# Mutating a nanobody against a sensory rhodopsin transducer

The binder, a nanobody, covered a surface of a bacterial sensory rhodopsin transducer made mostly of loops, flanked by a short helix and part of a strand. All structures and binding effects described here were computed estimates that only experiments could confirm.

Target sequence: MSNTSTSSAGKTRWYIADAYLPSCGRGETWEGHESVCVLNVGAADATLDFILYFDGREPIEIKGLKLPARSNRHIGMHKPEMLGGVEVPRDVPYGIEVASDQPVIVQYSRLDVTQPNFTLMTTIPYAE

Starting nanobody: EVQLVESGGGLVQAGGSLRLSCVASGIIVREYQIAWYRQPPGNERDWVATIWKDKRYYADSVKGRFTVSRDNAKNTLYLQMNSLEPEDTATYYCWDVNRNIWGQGTLVTVSS

The predicted pose of the binder on its target:
């Protein structure tokens, strides 16, 4: 099996246009949350920058998030400790740009538990 | 113009304490998310603590030793650092998350 960087999976820029961190809800087992899952199948550590875009205000830039080689991380947008200490406001529409210095694969998901029938959505964001 | 000015750094023995200040002008600290970061010699900046509204968040490496607080009347944030260790040696910065503005930093050196 080839393990060259020219054949590695992934892209370096990823965009989620429809991000929304729902309220925690009232669920006993599950809380509302939002996850940006990043997979680094490559041989080198990745450094990730998250840029958060809001309507009518300046973007928030979170730089230097580390993702080791050959690993996966589910970055919770509800967890400031995973976001360089930045708390994302709940119930506010926004967009997410993920920039990486290595090719990575990104998958976005959101769990909304504010309704009796919980809703989950997931998508593979636009990448280039 | 928005400015953040850190002060209170210095040389302290391991086990000691320091209180850093971040004085803001051009913004009202109560209304904005402000974070403390530190840059150890020869390394990148690491997150330390964040205060926003009534919420305070801490990096695992400082939990139980550091406390972030705010004095709205003085438009100032504080970082109380207790039980200091040599690994806490760094230049400490405050960061206005919303405007992406950094202070100039204050150096803390913890001797063994």
């Amino acid at each position: 099996m080839s393990n060259t960087s020219t054949s590695s999976a992934g892209k370096t820029r990823w965009y989620i246009a429809d991000a929304y961190l729902p309220s925690c809800g009232r669920g006993e087992t599950w809380e509302g949350h939002e996850s940006v899952c990043v997979l680094n199948v490559g041989a080198a550590d990745a450094t990730l920058d998250f840029i958060l875009y809001f309507d009518g205000r300046e973007p928030i830039e979170i730089k230097g998030l580390k993702l080791p080689a050959r690993s996966n991380r589910h970055i919770g947008m509800h967890k400031p400790e995973m976001l360089g200490g930045v708390e994302v406001p709940r119930d506010v529409p926004y967009g997410i740009e993920v920039a990486s210095d290595q090719p990575v694969i990104v998958q976005y998901s959101r769990l909304d538990v504010t309704q009796p029938n919980f809703t989950l959505m997931t998508t593979i964001p636009y990448a280039e | 113009e928005v400015q953040l000015v850190e002060s209170g750094g210095g040389l302290v023995q391991a086990g000691g304490s320091l209180r850093l200040s971040c004085v803001a002008s051009g913004i009202i600290v109560r209304e904005y998310q402000i974070a403390w970061y530190r840059q150890p010699p020869g390394n990148e900046r690491d997150w330390v603590a964040t205060i926003w509204k009534d919420k305070r968040y801490y990096a695992d490496s400082v939990k139980g030793r550091f406390t972030v607080s705010r004095d709205n009347a003085k438009n100032t944030l504080y970082l109380q650092m207790n039980s200091l260790e040599p690994e806490d040696t760094a230049t400490y910065y405050c960061w206005d998350v919303n405007r992406n503005i950094w202070g100039q930093g204050t150096l803390v050196t913890v001797s063994s």

Residues were numbered sequentially along each chain, without an antibody numbering scheme. Initially, the nanobody's three binding loops (CDR1 to CDR3) and framework lay mainly over the target's Gly84 to Glu87 loop and reached target Ile60, Lys66, Pro80 and Glu81. Each variant was made from, and compared with, the best design so far, called the parent sequence.

## 1. W52N/V97F

Binder Trp52 (CDR2) rested against target Glu87, and binder Val97 (CDR3) against target Ile60 and Val86. The variant scored below the parent sequence. Phe97 kept both hydrophobic partners, while Asn52 hydrogen-bonded to the target's Gly85 backbone. The pose shifted, trading several contacts along the target loop, and neither mutation could be blamed individually.

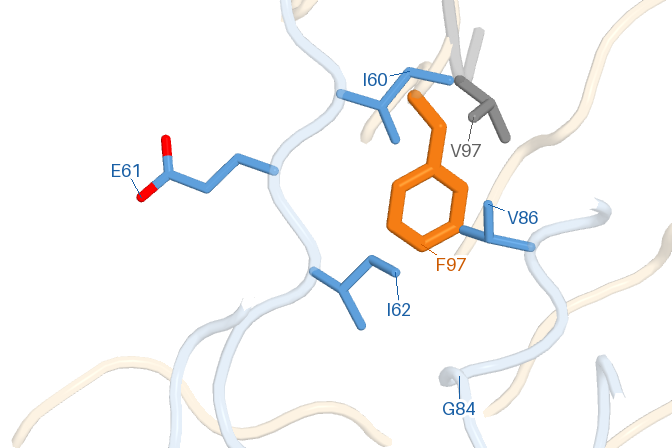
V97F near target Ile60 and Val86, with the old side chain gray, the new one orange and target residues blue. These views use one predicted model apiece and draw its polar contacts as dashes; a bond that most other predictions lack is treated as absent in the text.

## 2. N98S/N100D

In the binder's CDR3, Asn98 grazed target Glu58 and Ile60, and Asn100 had no steady partner. This pair also scored lower. Ser98 only brushed target residues 57 to 59 and Asp100 stayed unengaged, so the contacts offered no clear explanation.

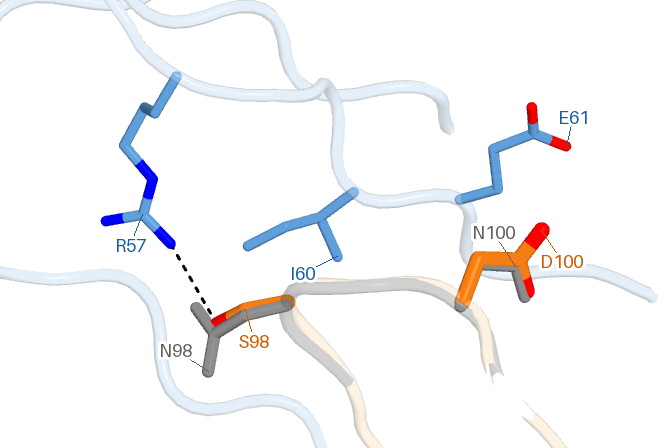
N98S/N100D with target Arg57, Ile60 and Glu61.

## 3. Y57I/N100E

Binder Tyr57 (CDR2) lay against target Pro80 and Glu87 and hydrogen-bonded to the latter; binder Asn100 was unengaged. The variant fell far below the parent sequence, with no reliable binding mode. Isoleucine lacks tyrosine's ring and hydroxyl, although the added negative charge may also have mattered.

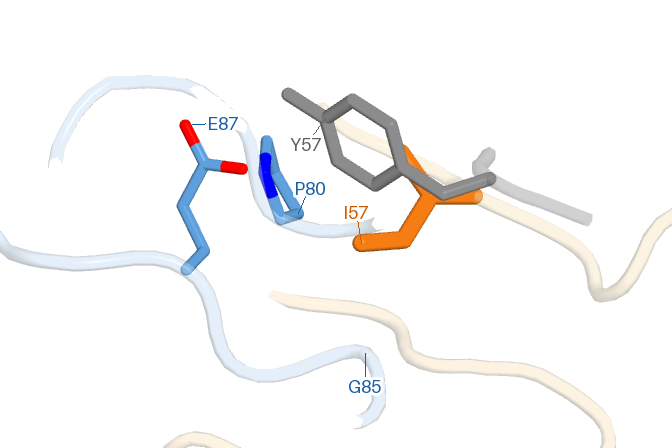
Y57I with target Pro80, Gly85 and Glu87.

## 4. Y57F/N98Y

These mutations removed the binder's Tyr57 hydroxyl, which bonded to target Glu87, and replaced its weakly engaged Asn98. Together they scored below the parent sequence. Phe57 retained the ring contacts and Tyr98 settled against target Ile60, but the lost hydrogen bond may have outweighed that gain.

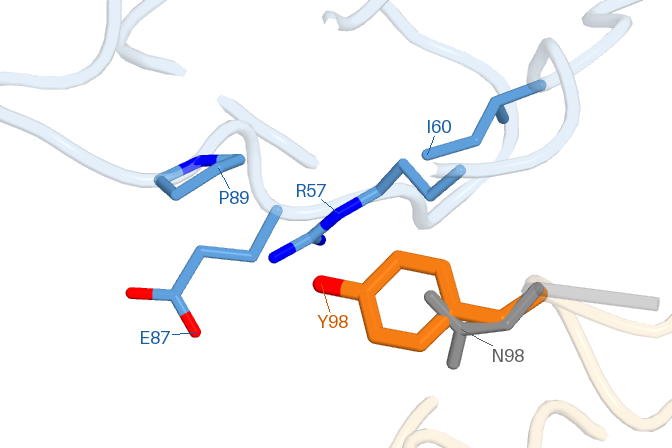
N98Y with target Arg57, Ile60, Glu87 and Pro89.

## 5. W95Q

Binder Trp95 (CDR3) pressed against target Val86. Glutamine there scored far lower and left the complex poorly defined. A smaller, polar side chain probably could not cover the valine as the indole ring had.

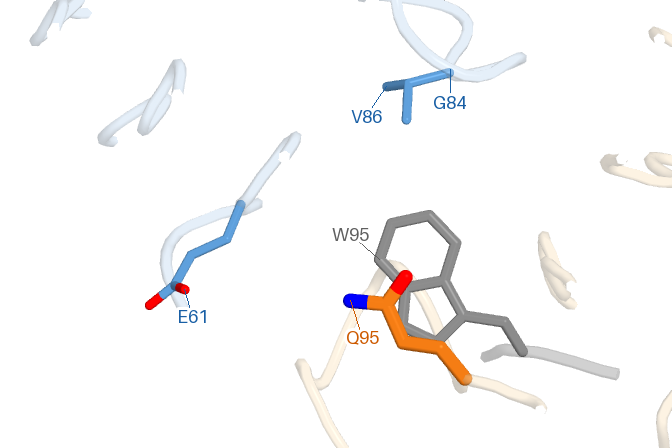
W95Q with target Glu61, Gly84 and Val86.

## 6. Q33Y

Binder Gln33 (CDR1) contacted target Val86 and Glu87 and hydrogen-bonded to the Glu87 backbone. With tyrosine, the design scored far below the parent sequence. No dependable pose emerged, perhaps because a rigid ring could not reproduce the amide's backbone bond.

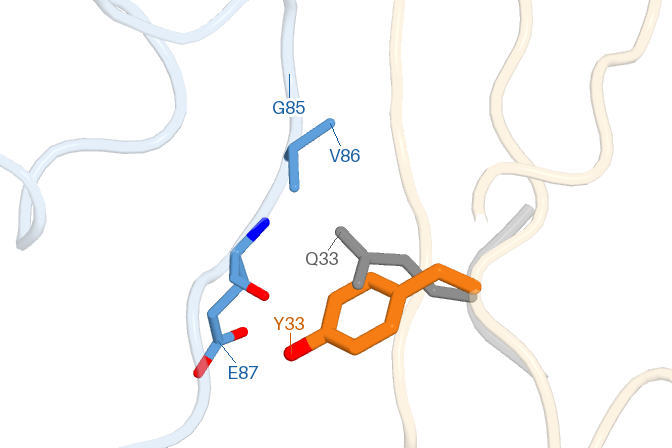
Q33Y, laid onto the earlier design's pose, with target Gly85, Val86 and Glu87.

## 7. V97D

Binder Val97 sat against target Ile60 and Val86. Aspartate scored far lower, and the nanobody could not be placed with confidence. Burying a charge against two hydrophobic side chains was the likely cost.

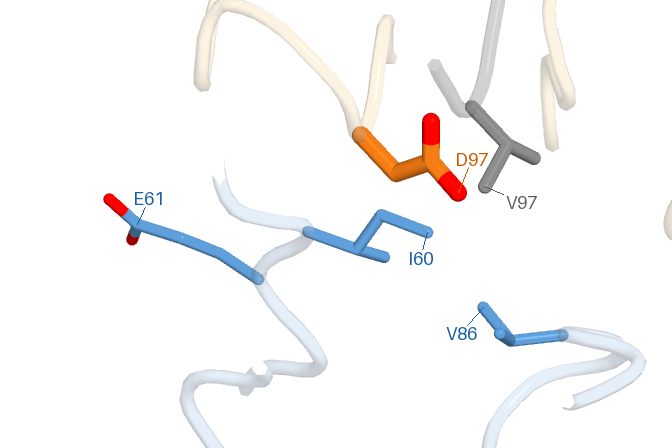
V97D with target Ile60, Glu61 and Val86.

## 8. Y57R/N98T

Binder Tyr57 engaged target Pro80 and Glu87, whereas binder Asn98 made only glancing contact. The variant came in below the parent sequence. The binder's new arginine touched Pro80 and formed a salt bridge with Glu87, but Thr98 found no partner. Binder Trp52 gained target Pro89, while binder Thr50 lost its packing against target Gly85. Charge pairing apparently did not repay the combined losses.

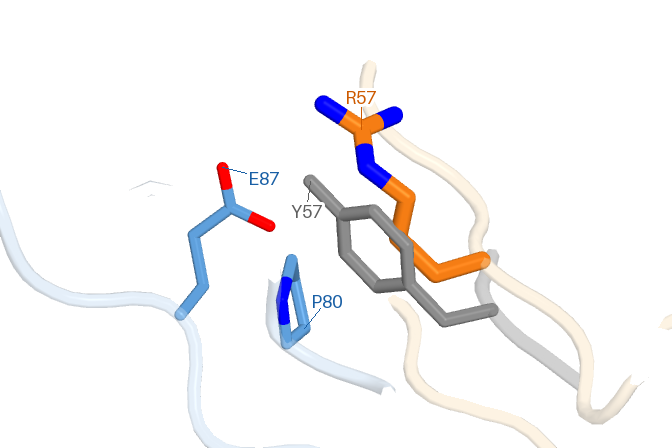
Y57R with target Pro80 and Glu87.

## 9. V97L/N100A

Binder Val97 touched target Ile60 and Val86, and binder Asn100 had no lasting contact. The double mutant scored far lower and lacked a credible pose. Leucine preserved hydrophobicity, so its shape or the loss of Asn100 may have been responsible.

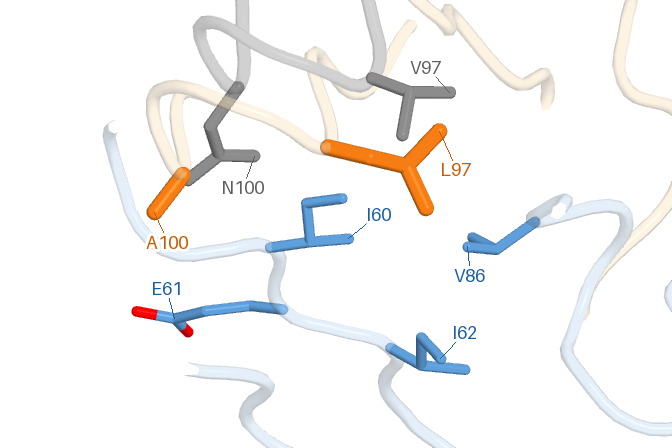
V97L/N100A with target Ile60, Glu61, Ile62 and Val86.

## 10. Y57M/W95M

Methionine replaced two binder aromatics: Tyr57, against target Pro80 and Glu87, and Trp95, against target Val86. The result was far below the parent sequence, with no settled binding mode. Flexible chains were probably poor substitutes for flat rings, though the two effects were not separated.

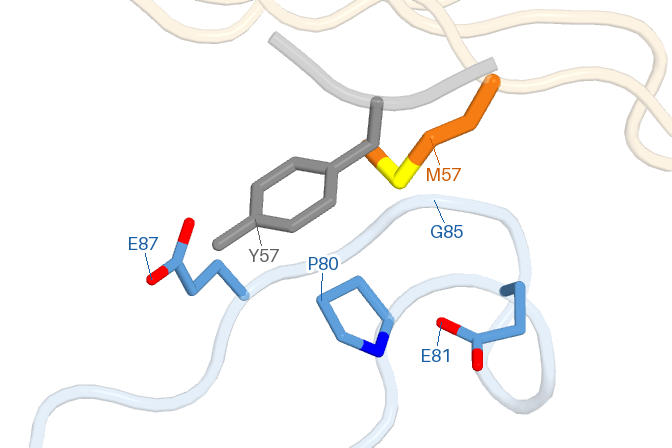
Y57M with target Pro80, Glu81, Gly85 and Glu87.

## 11. Q33K/W95M

Binder Gln33 and Trp95 both touched target Val86, and Gln33 also bonded to the target's Glu87 backbone. This variant scored far lower and gave no trustworthy pose. Either mutation could have sufficed, since each position had already proved sensitive alone.

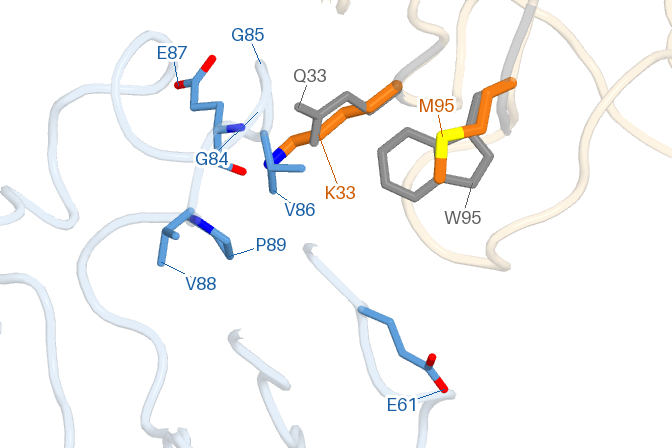
Q33K/W95M, laid onto the earlier design's pose, with the target's Gly84 to Pro89 segment.

## 12. E31D/R99K

Neither binder Glu31 (CDR1) nor Arg99 (CDR3) contacted the target steadily. These charge-preserving mutations scored above the parent sequence and were carried forward. The new residues were equally unengaged, leaving the gain unexplained by contacts.

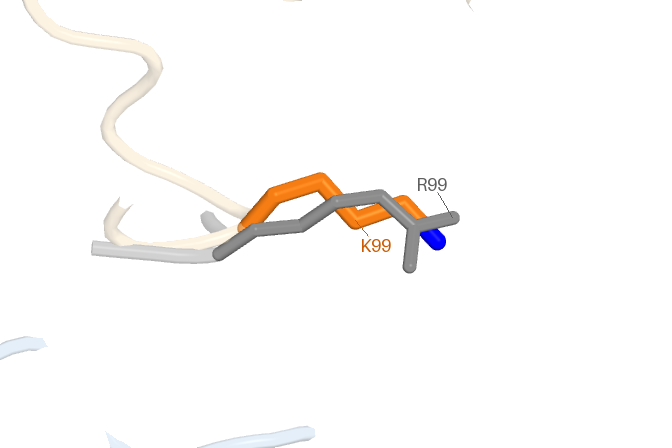
R99K, with no target residue close enough to be drawn.

## 13. W52N

Binder Trp52 leaned on target Glu87. Asparagine scored higher, and this variant became the parent sequence. Asn52 hydrogen-bonded to Glu87, and binder Tyr57 packed against the same glutamate. A small hydrogen-bond donor probably suited the carboxylate better than a bulky ring, a benefit not apparent in variant 1.

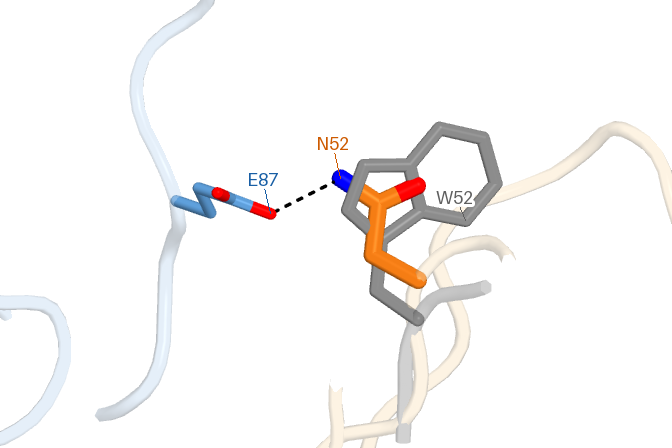
W52N with target Glu87.

## 14. T50Q/Y57F

Binder Thr50 (CDR2) lay against target Gly85 and bonded to its backbone, while binder Tyr57 bonded to target Glu87. The variant scored far below the parent sequence, without a reliable pose. The longer glutamine may have crowded the glycine, compounding the loss of the tyrosine hydroxyl.

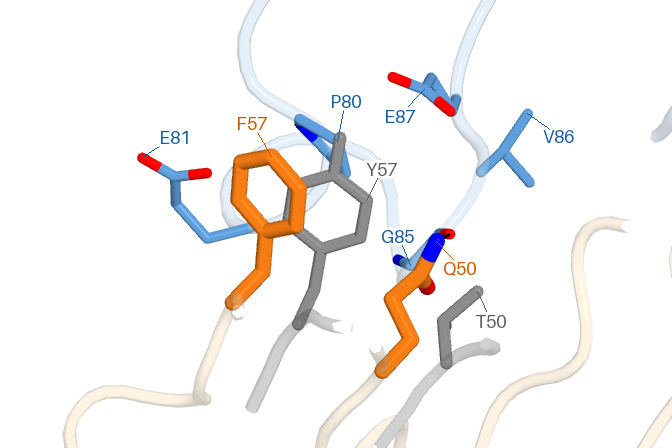
T50Q/Y57F with target Pro80, Glu81 and Gly85 to Glu87.

## 15. T50I/Y57F

These mutations removed the binder hydroxyls that bonded to target Gly85 and Glu87. Again the design scored far lower and its placement was uncertain. Isoleucine kept threonine's branching, suggesting that shape alone was insufficient, although Y57F prevented a clean test.

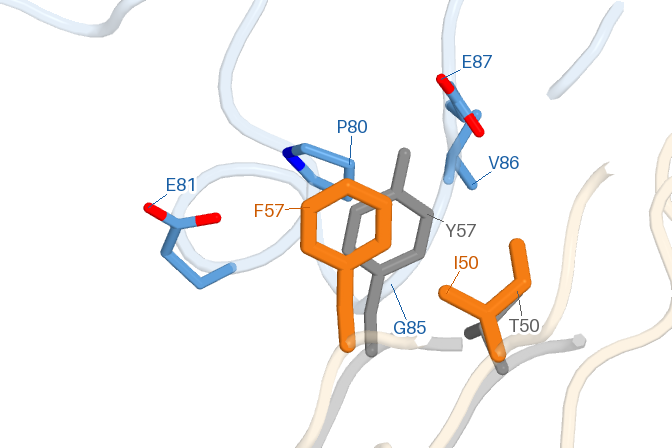
T50I/Y57F with target Pro80, Glu81 and Gly85 to Glu87.

## 16. V97A

Binder Val97 spanned target Ile60 and Val86. Shortening it to alanine put the design below the parent sequence. Ala97 merely grazed Ile60, and although binder Gln33 picked up contact with Val86, the hydrophobic patch was probably left underfilled.

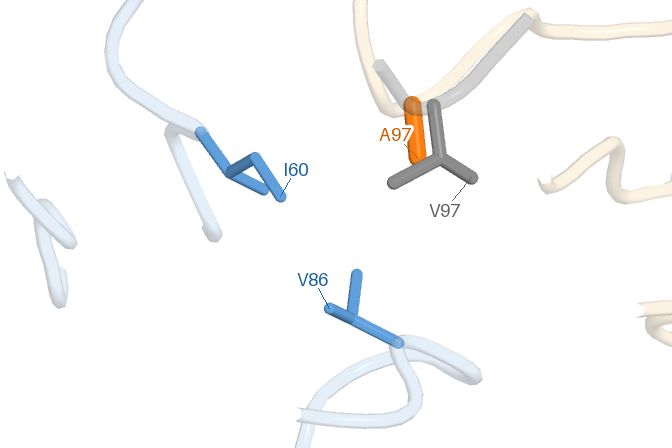
V97A with target Ile60 and Val86.

## 17. Y32H/V97F

Binder Tyr32 (CDR1) had no steady partner, and binder Val97 contacted target Ile60 and Val86. The variant scored above the parent sequence and was kept. His32 remained unengaged, but in a shifted pose Phe97 reached target Phe54, Ile60, Val86 and Pro89. Binder residues 97 and 98 made backbone hydrogen bonds to target Arg57, and binder Trp95 and Asn100 met target Ile60, while the salt bridge from binder Glu44 to target Lys66 was lost. Fuller hydrophobic burial plausibly helped, but V97F was never tested alone and, given variant 1, appeared to depend on the surrounding sequence.

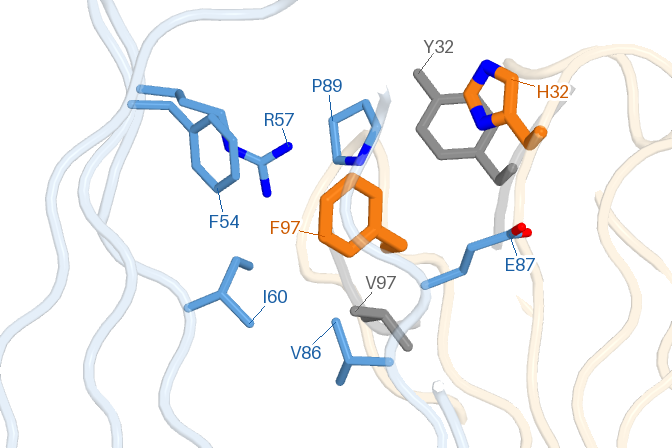
Y32H/V97F with target Phe54, Arg57, Ile60, Val86, Glu87 and Pro89.

## The final design and what the predictions favored

Variant 17, carrying E31D/Y32H/W52N/V97F/R99K, was the best overall. It scored far above the starting nanobody and had a confidently predicted interface.

Final nanobody: EVQLVESGGGLVQAGGSLRLSCVASGIIVRDHQIAWYRQPPGNERDWVATINKDKRYYADSVKGRFTVSRDNAKNTLYLQMNSLEPEDTATYYCWDFNKNIWGQGTLVTVSS

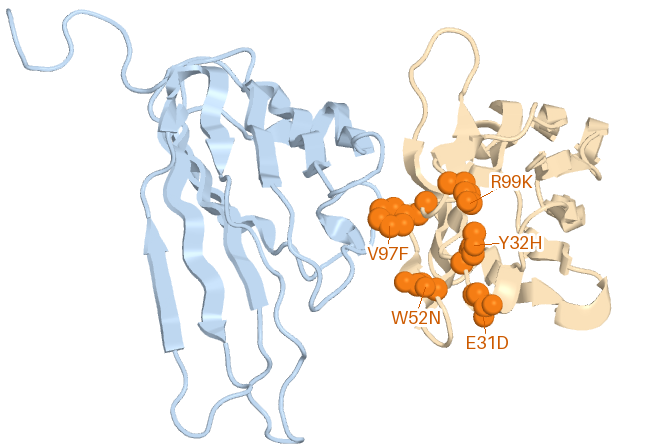
The final complex, with the target pale blue, the binder pale orange and side chains that differ from the start as orange spheres.

The predictions favored a binder that surrounded target Glu87 with polar partners: Asn52 and Tyr57 for hydrogen bonds, Lys55 for a salt bridge and Gln33 for the backbone. Binder Tyr37 and Thr50 bonded to the backbone of target Gly84 and Gly85, with binder Trp47 lying over both glycines and target Glu81. The target's hydrophobic patch around Ile60 and Val86 was best covered by aromatics, Trp95 and, in the final context, Phe97.

The predictions disfavored a charged or very small residue at binder position 97, a polar replacement for Trp95 and an aromatic ring in place of Gln33. Every variant that replaced Thr50 or Tyr57 also scored lower, always with a second mutation present, so keeping both hydroxyls appeared the safer choice.